# Designing an antibody against the ribonuclease P protein

The target is the protein component of bacterial ribonuclease P, the enzyme that trims the 5′ ends of precursor tRNAs.

Target sequence: MSEALKKTSRLLEKADYEHVFKKGLRHHGKYFLVIVCPNELETARVGVVVSRKVSPRAVVRNQIKRQIRESFRRKKNLLKGLDFVVVAKNAAAGIDRLTLRSSLESYWRKNSDNVY

The binder is an antibody Fv, with heavy and light chains numbered sequentially rather than by an antibody convention.

Starting design: VH: EVQLQESGPSLVKPSQTLSLTCSVTGDSIEDEDWSWIRKFPGNKLEYMGYIRADGISVYHPSLKSRISITRDTSKNQHYLQLSSVTTEDTATYYCANDLQMYWGEGTLVTVSA VL: DIVLTQSPATLSVTPGDSVSLSCRASQSIDRMLHWYQQKSHESPRLLIKYARIRRSGIPSRFSGSGSGTDFTLSINSVETEDFGMYFCQQVFKEIQTFGGGTKLEIK

Here is the predicted structure of the unmutated complex.
Amino acid sequence: MSEALKKTSRLLEKADYEHVFKKGLRHHGKYFLVIVCPNELETARVGVVVSRKVSPRAVVRNQIKRQIRESFRRKKNLLKGLDFVVVAKNAAAGIDRLTLRSSLESYWRKNSDNVY
Amino acid sequence: EVQLQESGPSLVKPSQTLSLTCSVTGDSIEDEDWSWIRKFPGNKLEYMGYIRADGISVYHPSLKSRISITRDTSKNQHYLQLSSVTTEDTATYYCANDLQMYWGEGTLVTVSA
Amino acid sequence: DIVLTQSPATLSVTPGDSVSLSCRASQSIDRMLHWYQQKSHESPRLLIKYARIRRSGIPSRFSGSGSGTDFTLSINSVETEDFGMYFCQQVFKEIQTFGGGTKLEIK
């Protein structure tokens, strides 16, 4: 059953975002900055940041947020014990959904707990 | 399957520039961070620096004056240049994918007259 | 630079023994530490990430613990394929550093 990302798999508190920003390991991609930090949980969590500087249009920002959360949801069982913050770069606004999804899925796969 | 292969000369004279290529097959280098690490005789590892997916390179401070890490995404390669080498630069040089921490096979470079 | 001090430098054991390898950081690095194994004539292999998360495919006899400045890699019932070098790596700062390594050898 394909489902929206559950509340337990989201960073909900400002302090959790700040912790990841302060202590996390940064990966600078073309479309996204992804920051990863270990957590003390049995689950993986994601926080999503898409500012108005990326797009003034809410529909565009929401589409990007949806792509991030959907791609994470598919891989979250392989990312247990980690918190992520995904920050969209300005370049993400002008790019088709397939390209954005491919970039995100590549990142999640490579950060997964699978052997090479 | 992702494979990393270092290539370049195995012998370099003192004061010359050491130049190595990392060729990546099985995946694109465009959205990843790529590093160079060397292992000295005696098993000491040194993280030399990396190139970010956005093309910005970051170097170990002790090497900053003589190191360059670059890439060519169209060839799916990244490169190490280390200028003004001495015998203390003799080491096995590895390229690596920082996110997955996958390492190439390594290539021994000897700096000798 | 953050200095990682690994001890002991060499650990001689018989297969079946259980061992602990130590890595101490010169300042707190939270859980931002990885453990690698390097066997003779091979590239380093990631065993444990973020001090405690065993990578998929790594045997359960390997485990990691610690936070802050003191970290331990434990191997329960050493097997013959486990002999080689073990390195810790800090990923707390952008320019990462490695410990000096522990050689695990057969007695």
């Amino acid at each position: 059953m394909s489902e929206a990302l559950k509340k337990t798999s989201r960073l909900l508190e400002k302090a959790d975002y700040e912790h990841v920003f302060k202590k996390g390991l940064r990966h600078h991609g073309k479309y996204f900055l992804v920051i990863v930090c270990p957590n003390e949980l049995e689950t993986a969590r994601v926080g999503v940041v898409v500012s108005r500087k990326v797009s003034p249009r809410a529909v565009v920002r929401n589409q990007i947020k949806r792509q991030i959360r959907e791609s994470f949801r598919r891989k979250k069982n392989l990312l247990k014990g980690l918190d992520f913050v995904v920050v969209a770069k300005n370049a993400a606004a002008g790019i088709d959904r397939l390209t954005l999804r491919s970039s995100l899925e590549s990142y999640w796969r490579k950060n997964s707990d699978n052997v090479y | 399957e992702v494979q990393l292969q270092e290539s370049g000369p195995s012998l370099v004279k003192p004061s010359q520039t050491l130049s190595l290529t990392c060729s990546v097959t099985g995946d694109s280098i465009e959205d990843e961070d790529w590093s160079w690490i060397r292992k000295f005789p005696g098993n000491k590892l040194e993280y030399m620096g990396y190139i970010r997916a956005d093309g910005i390179s970051v170097y170990h401070p002790s090497l900053k004056s003589r190191i360059s890490i670059t890439r060519d995404t169209s060839k799916n390669q990244h490169y190490l240049q280390l200028s003004s080498v001495t015998t203390e630069d003799t080491a096995t040089y590895y390229c690596a994918n920082d996110l997955q921490m996958y390492w190439g096979e390594g290539t021994l470079v000897t700096v000798s007259a | 630079d953050i200095v990682l001090t690994q001890s002991p430098a060499t650990l001689s054991v018989t297969p079946g023994d259980s061992v602990s390898l130590s890595c101490r950081a010169s300042q707190s690095i939270d859980r931002m530490l990885h453990w690698y194994q390097q066997k003779s004539h091979e590239s380093p292999r990631l065993l444990i990430k973020y001090a405690r998360i065993r990578r998929s495919g790594i045997p359960s006899r390997f485990s990691g613990s610690g936070s802050g400045t003191d970290f331990t890699l434990s191997i329960n019932s050493v097997e013959t394929e486990d002999f080689g070098m073990y390195f810790c790596q800090q990923v707390f700062k952008e320019i990462q550093t490695f410990g000096g390594g522990t050689k695990l050898e057969i007695k």

The site spans target strands carrying L25, H27, H28, P38 and L82, helices bearing K23 and K110, and nearby loops containing E40 and D113. All structures and binding outcomes here are computed, and none has been measured. Each design is compared with the baseline, the best design so far.

## Heavy L99Y

What happens when a leucine in CDR-H3 becomes a larger, aromatic tyrosine?

Result: Computed binding is about the same. The leucine rests against target H27, K110 and N111, whereas tyrosine lies against L25 and H27 and hydrogen-bonds to the latter. The exchange appears even, and leucine stays.

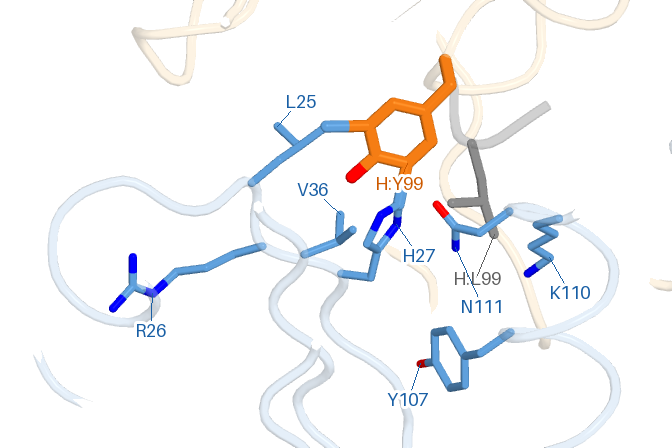
Heavy L99Y near target L25, H27 and K110, with the old side chain gray, the new one orange and target residues blue. Each close-up shows one of several predicted models, with close polar atoms joined by dashes; the discussion ignores those that don't recur across predictions.

## Light R31Q

Can neutral glutamine stand in for arginine in CDR-L1?

Result: The change is predicted to impair binding. Arginine lies against target P38, hydrogen-bonds to the N39 backbone and forms a salt bridge with E40. Glutamine manages only a hydrogen bond to E40, and light R52 also loses its bridge to that glutamate.

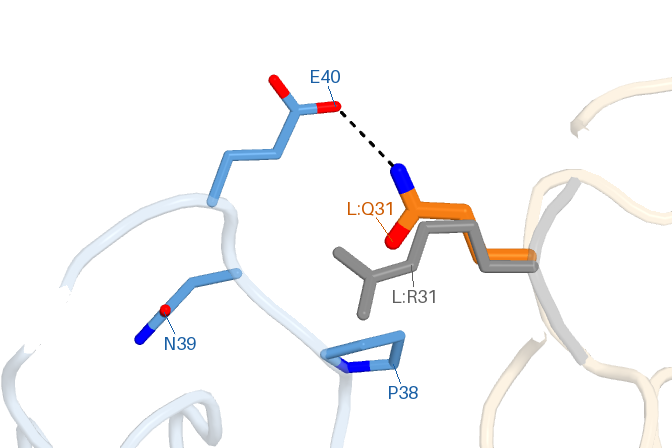
Light R31Q beside target P38, N39 and E40.

## Heavy E32Y

How does a ring compare with an acid in CDR-H1?

Result: Predicted binding holds steady. Glutamate both touches and pairs with target K110, while tyrosine sits against S106 and K110. The added packing may offset the lost salt bridge, and the baseline stands.

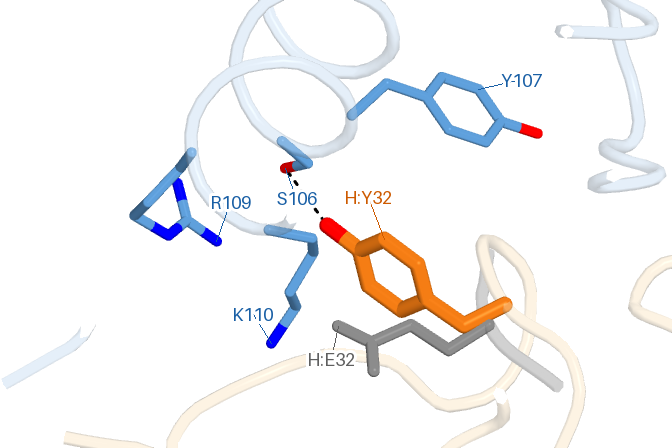
Heavy E32Y near target S106 and K110.

## Light R52A

What follows from trimming a CDR-L2 arginine to alanine?

Result: Computed binding goes down. The salt bridge to target E40 disappears, and alanine makes no lasting contact. Light R31 now leans on E40, but apparently cannot make up for the missing second positive charge.

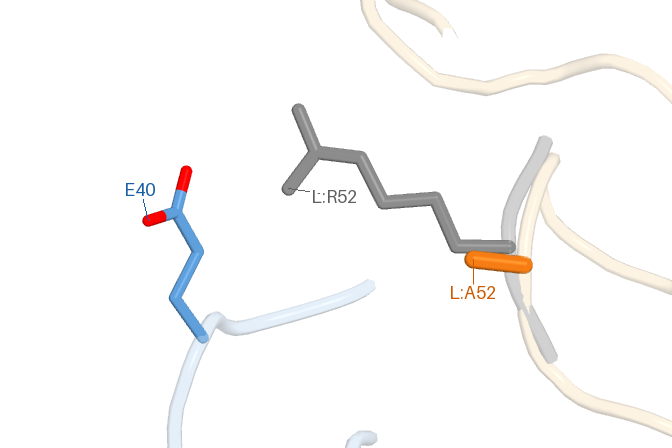
Light R52A near target E40.

## Light Y50S

How does small, polar serine fare in place of a CDR-L2 tyrosine?

Result: This design is predicted to bind far more weakly. Tyrosine covers target P38 and L82, nonpolar side chains that suit a broad ring. With serine the complex cannot be placed reliably, suggesting that this packing anchors the antibody.

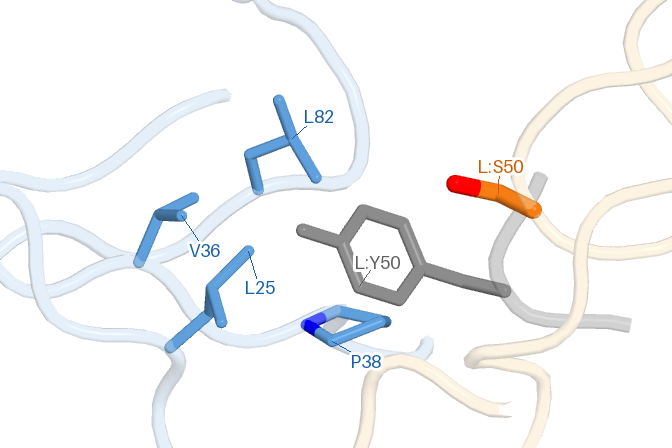
Light Y50S near target P38 and L82.

## Heavy R52M + light I53V

What if CDR-H2 loses a charge while a CDR-L2 side chain shrinks?

Result: Computed binding falls sharply. In the baseline, heavy R52 rests on target H28, and light I53 on G81 and L82. The variant has no dependable binding geometry, and the two changes cannot be judged separately.

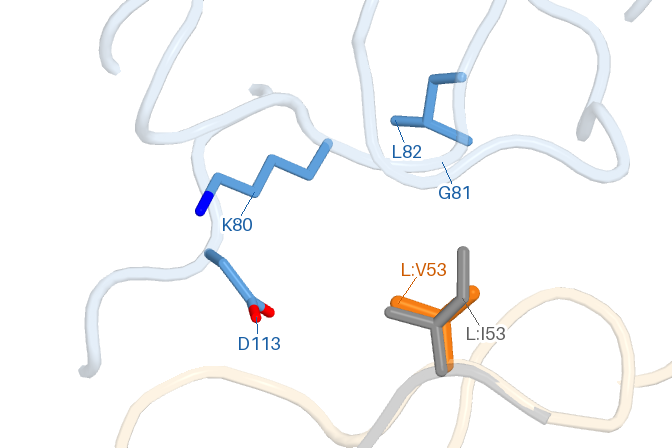
Light I53V, laid onto the earlier design's pose, near target G81 and L82.

## Heavy R52T + light F92L

What do smaller residues in CDR-H2 and CDR-L3 do together?

Result: The pair is predicted to impair binding. Threonine still touches target H28, and neither residue at light 92 makes a consistent contact. However, heavy A53 loses its backbone hydrogen bond with H28, and heavy D27 its salt bridge with target R109. Either change could be responsible.

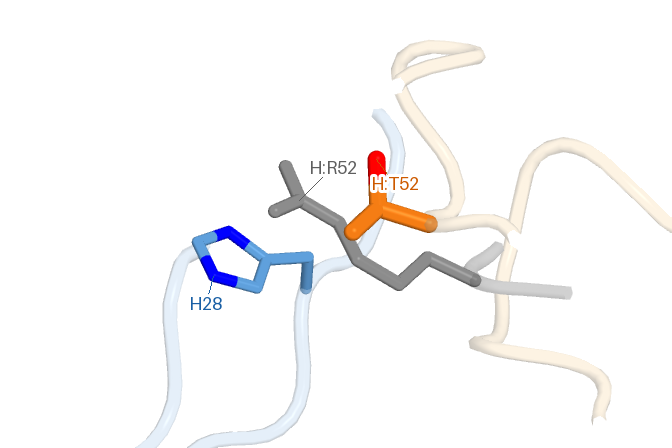
Heavy R52T beside target H28.

## Light I53F

How does phenylalanine compare with isoleucine in CDR-L2?

Result: The design is predicted to bind more tightly. The ring keeps isoleucine's contacts with target G81 and L82 and reaches N114 and Y116. Light K49 gains a hydrogen bond to target N114, and light R54 a backbone bond with V115. A larger nonpolar face seems to engage the target's tail, and light F53 joins the baseline.

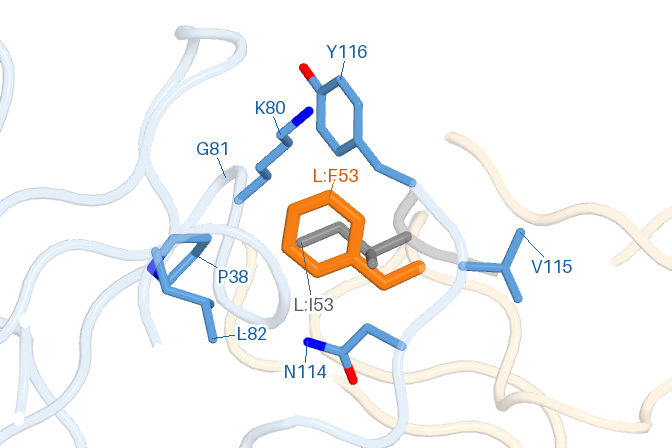
Light I53F among target G81, L82, N114 and Y116.

## Heavy Q100R

What does an added positive charge do in CDR-H3?

Result: Computed binding goes down. Neither glutamine nor arginine holds a steady target contact in this comparison. Light R52 loses its salt bridge with target E40, but the local contacts do not explain why.

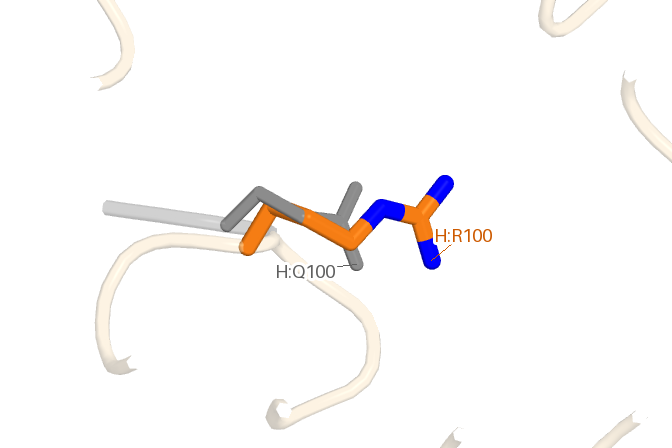
Heavy Q100R, with no target residue close enough to be drawn.

## Light F53N

Can a polar amide take over from this CDR-L2 ring?

Result: Asparagine is predicted to impair binding. It only grazes target G81 and L82 and gives up the ring's contacts with N114 and Y116. Light K49 also loses its bond to N114. Nonpolar bulk appears to matter here.

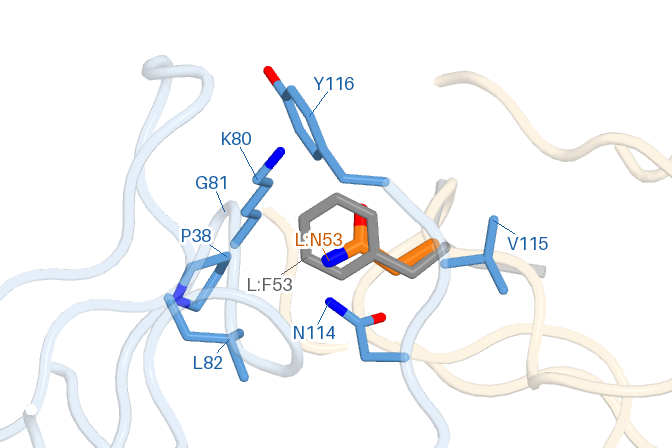
Light F53N near target G81, L82, N114 and Y116.

## Light D30S + light Y50H

What happens with serine in CDR-L1 and histidine in CDR-L2?

Result: Computed binding drops steeply. In the baseline, light D30 pairs with target K23 and light Y50 covers P38 and L82; the variant yields no trustworthy pose. Losing tyrosine is a plausible cause given light Y50S, but this design cannot isolate it.

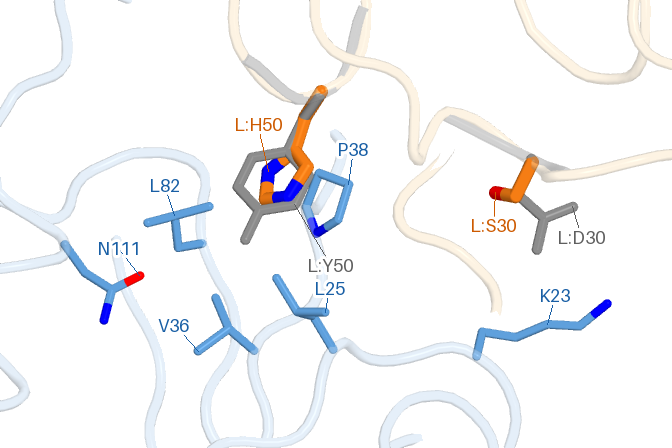
Light D30S + light Y50H, laid onto the earlier design's pose, near target K23, P38 and L82.

## Heavy D31G

What comes of removing an acidic side chain from CDR-H1?

Result: Computed binding hardly moves. Aspartate only brushes target S106, and glycine only brushes Y107 and K110, so the side chain probably contributes little. The baseline keeps aspartate.

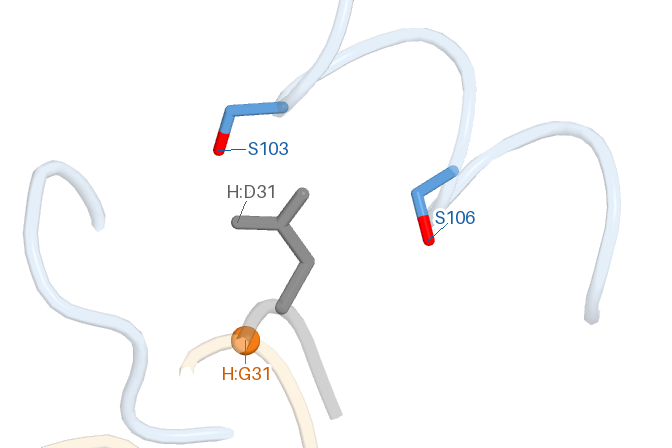
Heavy D31G near target S103 and S106.

## Light D30Y

How does trading aspartate for tyrosine play out in CDR-L1?

Result: Computed binding goes up. The salt bridge with target K23 gives way to packing against H19, K23, C37 and P38, plus a hydrogen bond to the P38 backbone. Exposed salt bridges compete with water, so a ring that covers surface and also hydrogen-bonds may be worth more. Light Y30 is carried forward.

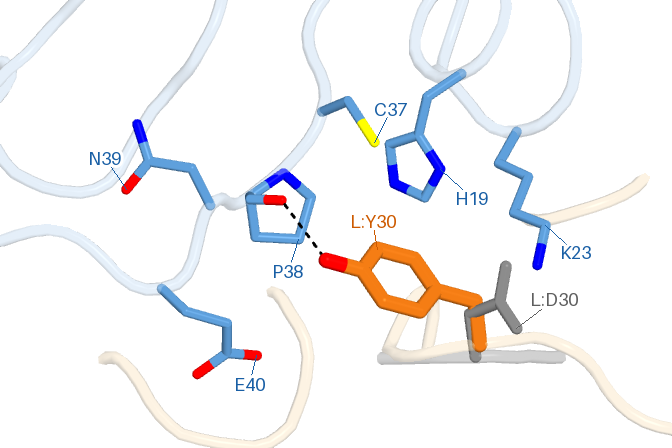
Light D30Y among target H19, K23, C37 and P38.

## Light Y30E

What about a longer acid, glutamate, at the same position?

Result: This version is predicted to bind more weakly. Glutamate restores the salt bridge with target K23 and hydrogen-bonds to H19, but leaves C37 and P38. Both acids trail tyrosine, suggesting that coverage counts for more than charge pairing here.

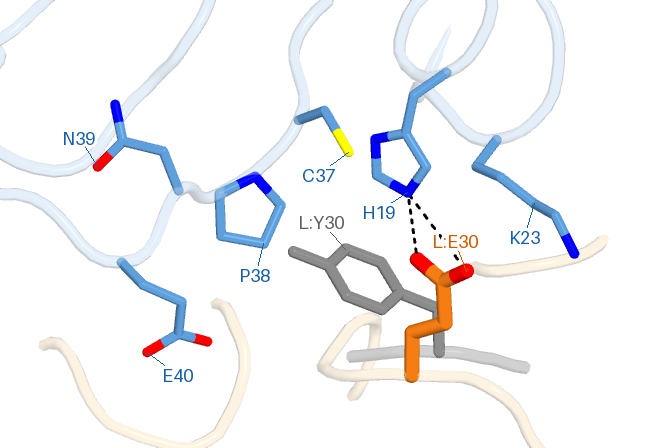
Light Y30E near target H19, K23, C37 and P38.

## Light R31G

What if the neighboring arginine becomes glycine?

Result: Computed binding goes down markedly. Glycine scarcely reaches target P38 and loses arginine's bonds to N39 and E40. Light Y30 also slips off target H19 and C37, so arginine may help seat the whole loop.

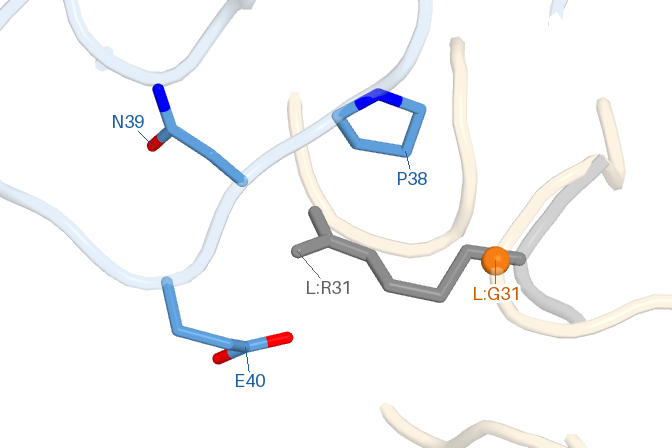
Light R31G beside target P38, N39 and E40.

## Light R31D

How does reversing the charge at this position fare?

Result: Aspartate is predicted to impair binding severely. It touches target P38 but bonds to neither N39 nor E40, and light Y30 loses much of its grip. Repulsion from E40 may contribute, but since glutamine and glycine also fall short, losing arginine's reach and positive charge is the likelier shared cause.

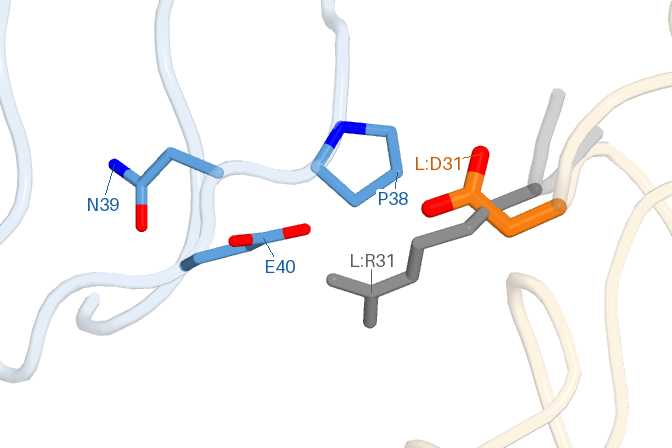
Light R31D beside target P38, N39 and E40.

## Heavy E32D + heavy D98Y

What happens when a CDR-H1 acid shortens and a CDR-H3 acid becomes tyrosine?

Result: Together they are predicted to improve binding. Heavy D32 keeps the salt bridge with target K110, while heavy 98 trades a hydrogen bond to H27 for packing on L25. Heavy D33 now bonds to H27, and heavy D31 to K110 through a backbone hydrogen bond. New nonpolar contact with H27 still satisfied may explain the gain, though neither change is tested alone. Both enter the baseline.

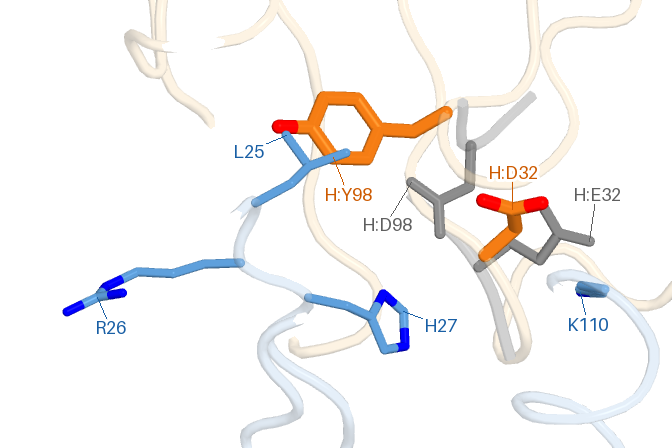
Heavy E32D + heavy D98Y near target L25, H27 and K110.

## Heavy R52T

How does this CDR-H2 threonine do on its own?

Result: Computed binding goes down. Threonine still touches target H28 and removes a positive charge near K89, which might seem helpful. Yet heavy D54 loses its backbone bond and packing with H28, and heavy D33 shifts from H27 to the H28 backbone. Arginine may help position the loop against this strand.

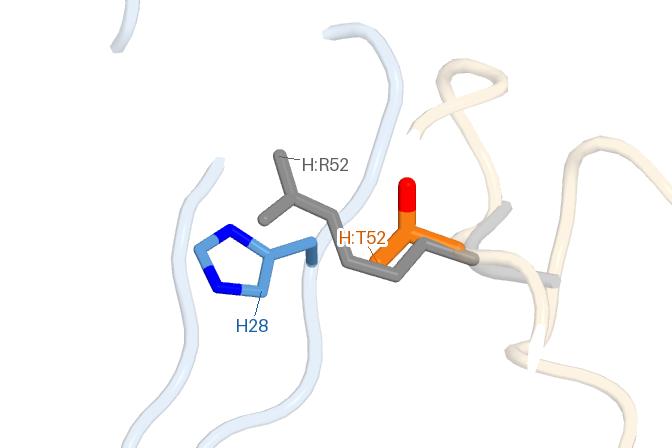
Heavy R52T beside target H28.

## What the predictions favor

The best design combines light I53F + light D30Y + heavy E32D + heavy D98Y. It is predicted to bind far more tightly than the start, with a confidently modelled interface.

Final design: VH: EVQLQESGPSLVKPSQTLSLTCSVTGDSIEDDDWSWIRKFPGNKLEYMGYIRADGISVYHPSLKSRISITRDTSKNQHYLQLSSVTTEDTATYYCANYLQMYWGEGTLVTVSA VL: DIVLTQSPATLSVTPGDSVSLSCRASQSIYRMLHWYQQKSHESPRLLIKYARFRRSGIPSRFSGSGSGTDFTLSINSVETEDFGMYFCQQVFKEIQTFGGGTKLEIK

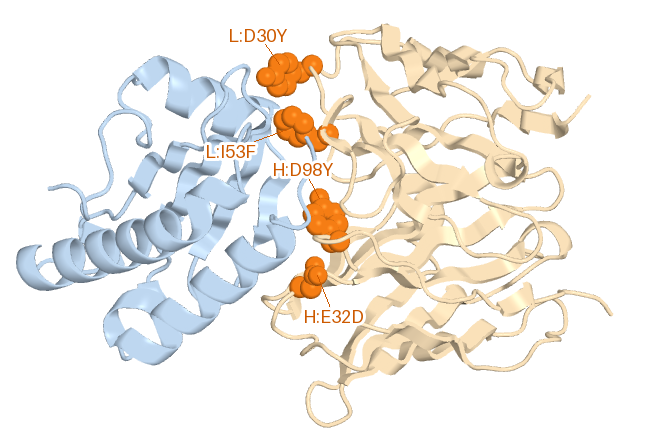
The final complex, with the target pale blue, the binder pale orange and side chains that differ from the start as orange spheres.

The predictions favor aromatic coverage from the light chain: Y50 over target P38 and L82, F53 over G81 and L82, and Y30 across H19, K23, C37 and P38. Beside these rings, light R31 and R52 supply long, positive side chains for target E40.

On the heavy chain, they favor R52 against target H28 and, as a pair, D32 toward K110 with Y98 on L25. Heavy 31, 32 and 99 each tolerate the single change tried there.

The changes to avoid are small polar residues at light 50 or 53, acids at light 30, loss of the arginines at light 31, light 52 or heavy 52, and an added arginine at heavy 100.